Student: The target is MCN7, a protein from the plant order Zingiberales, or possibly one domain of it.

Target sequence: MTRMLDPLTVGRVIGDVFDSFNPSVKLEVVYGPNKRVYNGHEFMPSAVCAKPRVEIGGDDMRSFYTLILTDPDAPSPSDPHLREHLHWIVTDIPGTTNVSFGREIVGYEAPKPFIGIHRYVFVLFKQKGRQTVYAPASRDHFSTRDFSEENGLGLPVAAVYFNAQRETAARRR

Starting minibinder: RKLSRAEREAIISAFKAMGYGREQAEKLVDILESADPRDAARVLRMLDWIIEESDDPELVRRLRQLKASLQ

Co-folded model of the target and the binder:
């Protein structure tokens, strides 16, 4: 069997945020008109200041999904003592729809990295059914693993991440 | 395609009968009124599913009438 480099493993998202999983559901994240998120690609904070369109797959509209956006590198990747900083939670998203069909439990907070390059991780979980989820008391010290366990979500069914760092007027890459 | 208050409440009641909370049902009605035809079509397919699976004949009748008026 030929081994392939998994960008979520290479980026240490597997490990730092959640355990290894078998991707089984389409997850497409697009900022603005055409900025599709691909693993490990860098976006300027100005390009991600508004919530993206998030399309999800699945087999039918009777299945429900939870989407989380989280930053394991807060306040900086060299000293991530707020790990994780929670940016967004949407629950009860029907399969074959998008995030606007769900229930926004924690509102979208724009990435504003100050020190270093931060990973911003979208993760999708399949719910066992419709469920009531309460917002965490704080965005800081959030644990994706603990949240999944507490809500019976199991392993992820999809994930994608991008990188961002502090935006400067002179940055041109 | 602005929906009347009565039309909105009928759709909200349909989604609530299928187990959606009122807040989510209201968002689905807002999506149906939006300019995004792909998302509106998704809500219409959700209504089709309700019509096919409901055993409430008054609800089914109202939804069929509403869908006809949206065409």
């Amino acid at each position: 069997m030929t081994r392939m480099l998994d960008p979520l493993t290479v980026g240490r998202v597997i490990g730092d945020v959640f355990d290894s999983f078998n991707p089984s559901v389409k997850l497409e994240v697009v900022y603005g008109p055409n900025k599709r998120v691909y693993n490990g690609h860098e976006f300027m904070p100005s390009a991600v200041c508004a919530k993206p369109r998030v399309e999800i797959g699945g087999d039918d509209m009777r299945s429900f999904y939870t989407l989380i956006l989280t930053d394991p590198d807060a306040p900086s990747p060299s000293d991530p003592h707020l790990r994780e900083h929670l940016h967004w939670i949407v629950t009860d998203i029907p399969g074959t729809t998008n995030v606007s069909f769900g229930r926004e439990i924690v509102g979208y907070e724009a990435p504003k990295p100050f020190i270093g390059i931060h990973r911003y991780v979208f993760v999708l979980f399949k719910q066992k059914g419709r469920q009531t989820v309460y917002a965490p008391a704080s965005r800081d010290h959030f644990s994706t693993r603990d949240f999944s366990e507490e809500n019976g979500l199991g392993l992820p069914v999809a994930a994608v991440y991008f990188n961002a760092q502090r935006e400067t007027a002179a940055r041109r890459r | 395609r602005k929906l009347s208050r009565a039309e909105r409440e009928a759709i909200i009641s349909a989604f609530k009968a299928m187990g959606y909370g009122r807040e989510q049902a209201e968002k689905l009605v807002d999506i149906l009124e939006s300019a995004d035809p792909r998302d509106a079509a998704r809500v219409l397919r959700m209504l089709d599913w309700i019509i096919e699976e409901s055993d409430d004949p008054e609800l089914v009748r109202r939804l069929r009438q509403l869908k006809a008026s949206l065409q």

What is the site like?

Tutor: The binder's second and third helices meet a greasy patch around the target's F101 and M61, bordered by target arginines including R62, R103 and R130. All structures and outcomes here are computed predictions, and none has been measured.

Student: What does L28I do in the binder's second helix?

Tutor: It comes out ahead in the prediction and becomes the current lead. Leucine rests against the target's F101, whereas isoleucine only grazes it. The binder's I31 now reaches target S100, so the helix may settle differently, but the contacts don't clearly explain the gain.

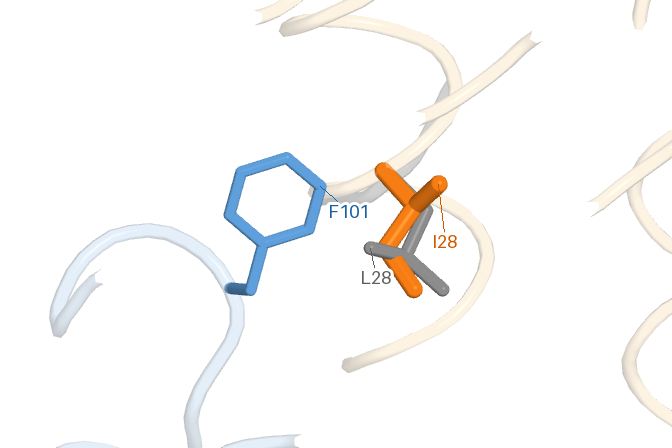
L28I beside target F101, with the old side chain gray, the new one orange and target residues blue. The close-ups each come from a single predicted structure, whose polar contacts are dashed; only those that persist from model to model count as bonds in the text.

Student: What about M18A, M46L and W49V together?

Tutor: They are expected to help, and all three enter the current lead. In the third helix, L46 keeps methionine's contacts with target M61, P94 and F101. V49 gives up tryptophan's contact with M61 but stays against target R62, which gains a salt bridge from binder E52. Position 18 skims target R130 either way. Less bulk may let the helix sit closer, though no single substitution can be credited.

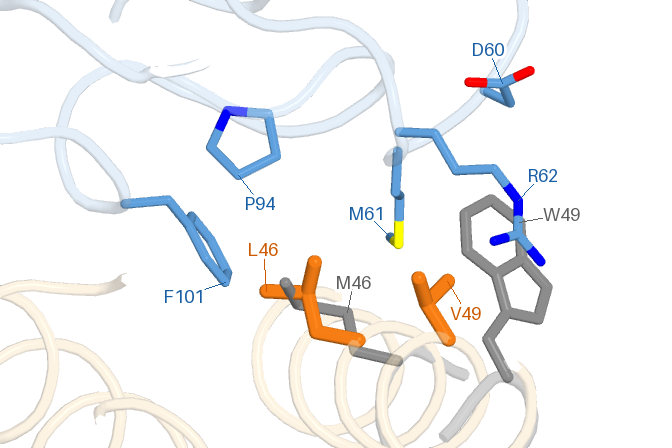
M46L and W49V with target M61, R62, P94 and F101.

Student: And K16V, G21A and E53D?

Tutor: This mutant also comes out ahead in the prediction, taking over as the current lead. A21 gives the binder's loop a methyl group against target R103, and binder E23 gains a salt bridge to that arginine. The shorter D53 keeps the salt bridge to target R62, while position 16 stays off the interface. The R103 contacts are a plausible cause, but they aren't isolated.

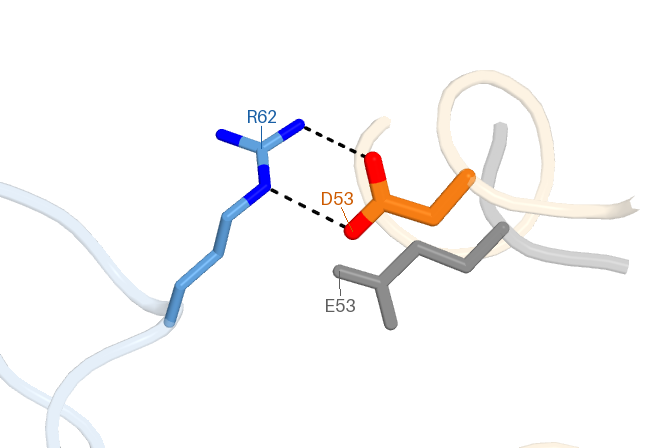
E53D beside target R62.

Student: How do A10L, V49I and R64K fare?

Tutor: The prediction is about level, so the current lead stays. Binder positions 10 and 64 have no lasting target contact before or after. Isoleucine's extra carbon reaches target M61 as well as R62, without evident benefit.

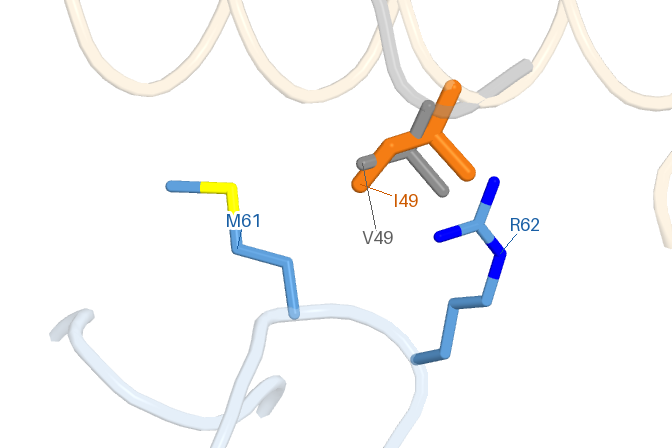
V49I with target M61 and R62.

Student: Suppose V49I comes with S13E and S69E?

Tutor: Again there is no appreciable predicted change, and nothing is kept. Neither new glutamate engages the target, and I49 again adds M61. Binder D36 and D39 form salt bridges with target R53, but binder R42 also comes near that positive charge, perhaps offsetting them.

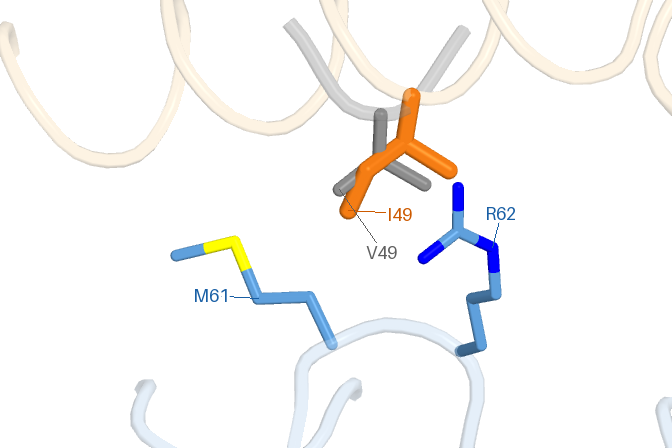
V49I next to target M61 and R62.

Student: What happens with L32A?

Tutor: It is expected to make little difference and isn't adopted. Neither leucine nor alanine at this second-helix position holds a contact with the target.

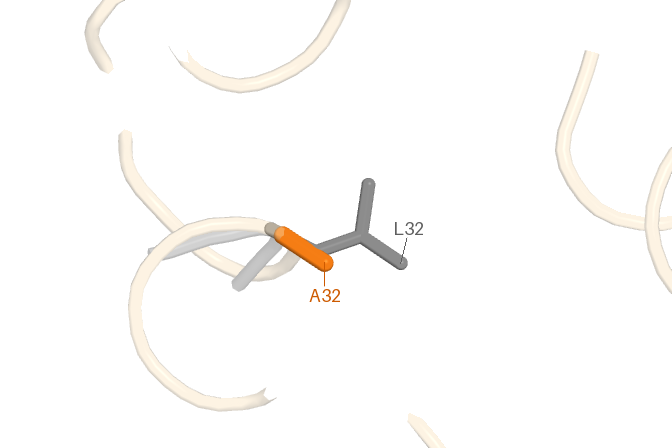
L32A, with no target residue near enough to be drawn.

Student: And V49I by itself?

Tutor: It roughly ties with the current lead in the prediction, so valine stays. The added touch on target M61 brings no clear gain even alone, suggesting that either branched side chain covers R62 adequately.

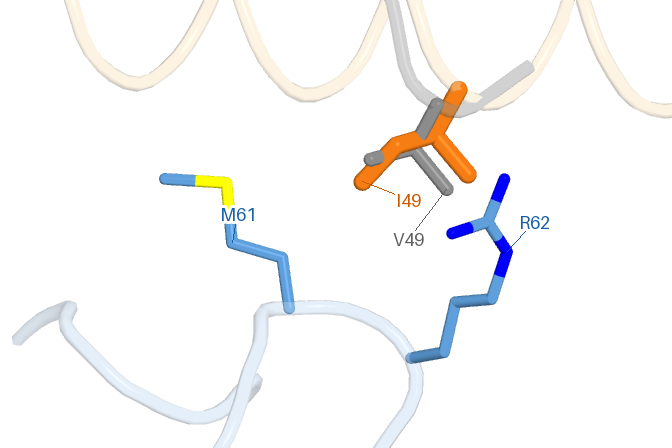
V49I alone, with target M61 and R62.

Student: What of R38A, L46F and E52K, all in the third helix?

Tutor: They come out far behind in the prediction and are dropped. F46 retains target M61 but loses P94 and F101, so the rigid ring probably fits poorly where leucine nestles. K52 swaps the salt-bridge partner of target R62 for a like charge, and A38 loses a marginal contact with target E55. Binder A21 also leaves target R103, and binder R42 leaves M61. The blame can't be apportioned.

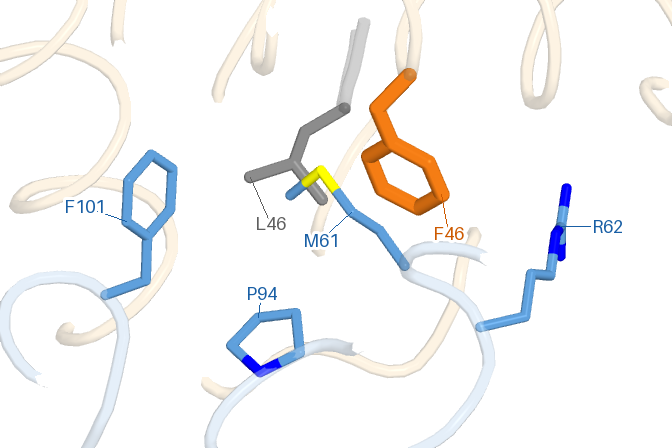
L46F with target M61, R62, P94 and F101.

Student: How about A18K, I31L and V43L?

Tutor: Predicted binding is about unchanged, and the current lead stands. K18 only brushes target R130, where A18 makes a backbone hydrogen bond. L31 keeps isoleucine's contacts with target S100 and F101. L43 draws back from F101 while binder I28 moves against it, which may compensate.

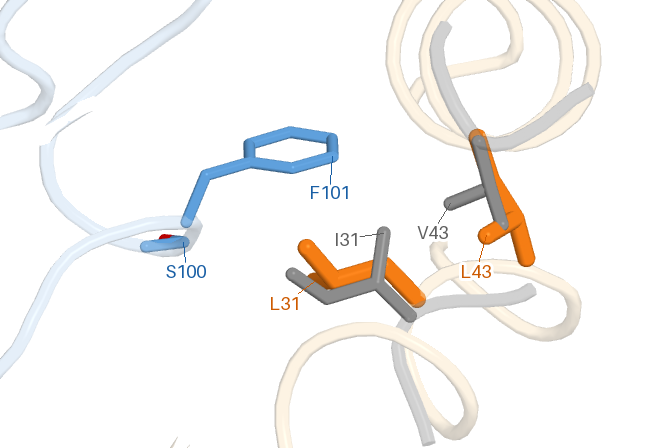
I31L and V43L with target S100 and F101.

Student: And A21D, I31H and V43I?

Tutor: That combination is expected to hurt, so it is set aside. D21 adds a salt bridge to target R103, but binder E23 loses its own. H31 hydrogen-bonds to target S100, and both it and I43 still touch F101. Binder K27 loses its hydrogen bond to the backbone of target G102. The new polar contacts may merely replace old ones.

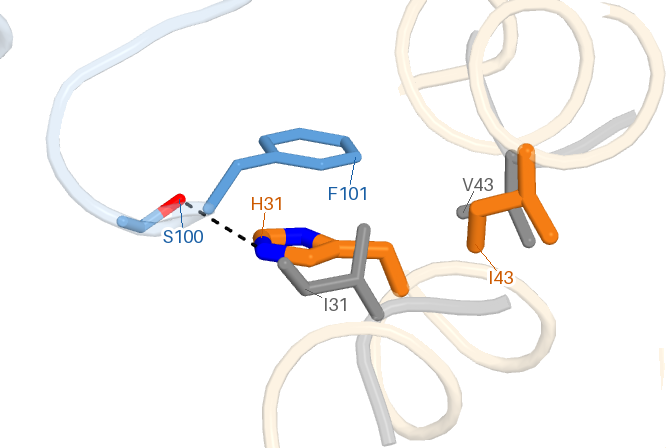
I31H and V43I with target S100 and F101.

Student: What does V43I do alone?

Tutor: It falls behind the current lead in the prediction and is discarded. Isoleucine touches target F101 as valine does, yet binder A18 loses its backbone hydrogen bond to target R130, and binder Y20 leaves target F64. Since leucine is tolerated in one combination, shape may matter more than size, with isoleucine nudging the binder out of place. This substitution could also account for the previous mutant's setback.

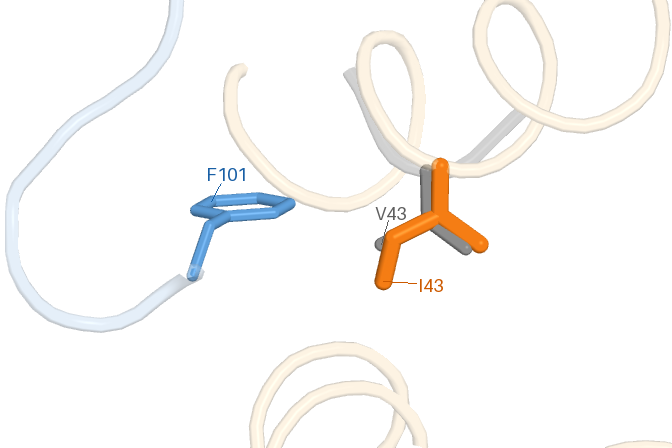
V43I beside target F101.

Student: What about V43H, L46M and D53S?

Tutor: They are expected to hurt badly, and the current lead remains. No reliable bound arrangement emerges, so the new contacts are unknown. Histidine puts a polar ring where valine meets target F101, and serine removes a charge paired with target R62. Methionine already occupies position 46 in the starting design, making it a less obvious suspect.

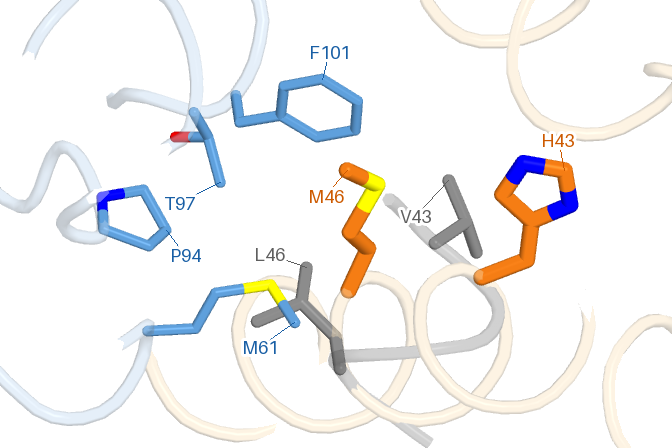
L46M and V43H with target M61, P94, T97 and F101.

Student: And Y20T, D39T and R45V?

Tutor: The prediction puts this mutant far behind, with its placement on the target uncertain, and it isn't kept. In the current lead, Y20 lies against target F64 and R130, D39 hydrogen-bonds to target N98 and touches F101, and R45 leans on target M61. The replacements plausibly lack the reach or chemistry for those roles.

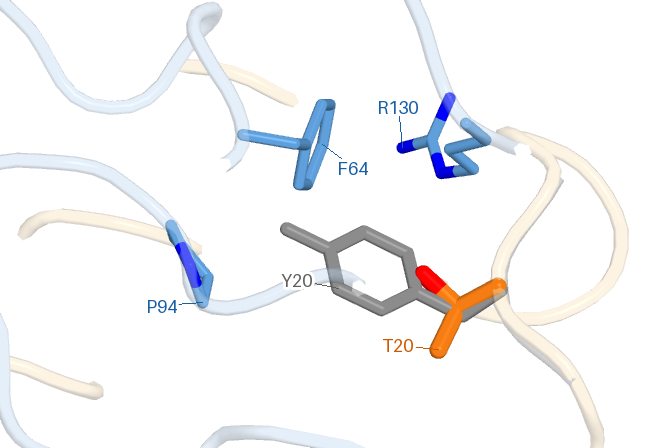
Y20T overlaid on the earlier design's pose, with target F64, P94 and R130.

Student: How do A18I, Y20R and A21D turn out?

Tutor: Far behind in the prediction, so none carries forward. I18 preserves the backbone hydrogen bond to target R130. R20 bonds to the backbone of target F101 but abandons tyrosine's contacts with F64 and R130, and D21 again pairs with target R103 while binder E23 lets go. Binder G19 and Q24 lose hydrogen bonds to target R130 and D92, respectively. Losing the aromatic ring may unseat the loop, though that isn't isolated.

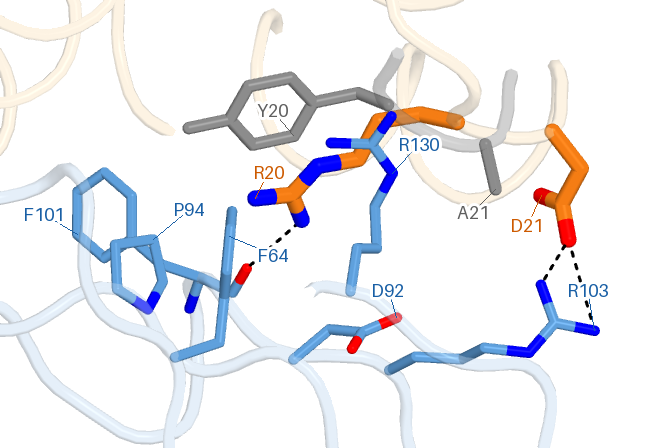
Y20R and A21D with target F64, D92, F101, R103 and R130.

Student: What does K67V do?

Tutor: It leaves the prediction essentially where it is and isn't retained. This fourth-helix position is off the interface with either side chain. Binder D36, D39 and R42 approach target R53, again mixing attraction with repulsion.

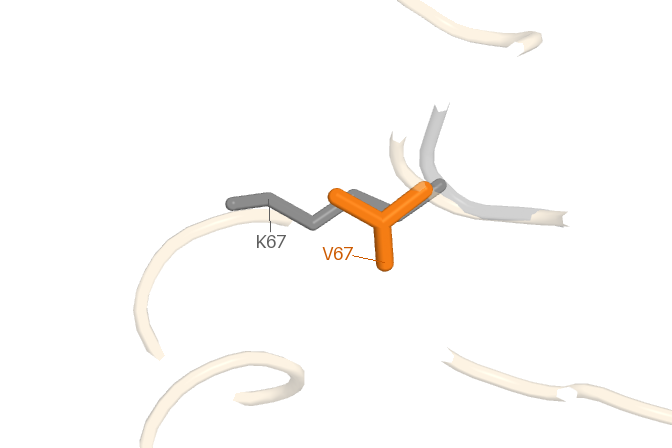
K67V, with no target residue within drawing range.

Student: Which design is best overall?

Tutor: The one carrying K16V, M18A, G21A, L28I, M46L, W49V and E53D. It comes out far ahead of the start in the prediction, with a confidently modelled interface.

Its sequence: RKLSRAEREAIISAFVAAGYAREQAEKIVDILESADPRDAARVLRLLDVIIEDSDDPELVRRLRQLKASLQ

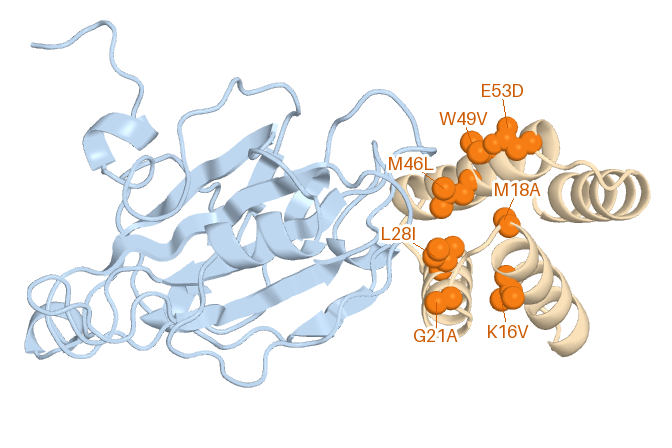
The final complex, with the target pale blue, the binder pale orange and side chains that differ from the start as orange spheres.

Student: So what does this target want from a binder?

Tutor: The predictions favor compact aliphatic side chains around target F101 and M61: binder I31, V43 and L46, with valine or isoleucine at 49. They favor acids at 52 and 53 for target R62, and at 23 for R103, beside a small A21. The best design also keeps aromatic Y20 against target F64 and R130, hydrogen bonds from Q24, K27 and D39, and R42 paired with target E55.

Avoid isoleucine at 43. Be wary of rings at 43 or 46, removing the acids facing R62, replacing Y20, and aspartate at 21, although that evidence comes only from combined substitutions. An extra contact doesn't necessarily improve predicted binding, especially when it displaces another.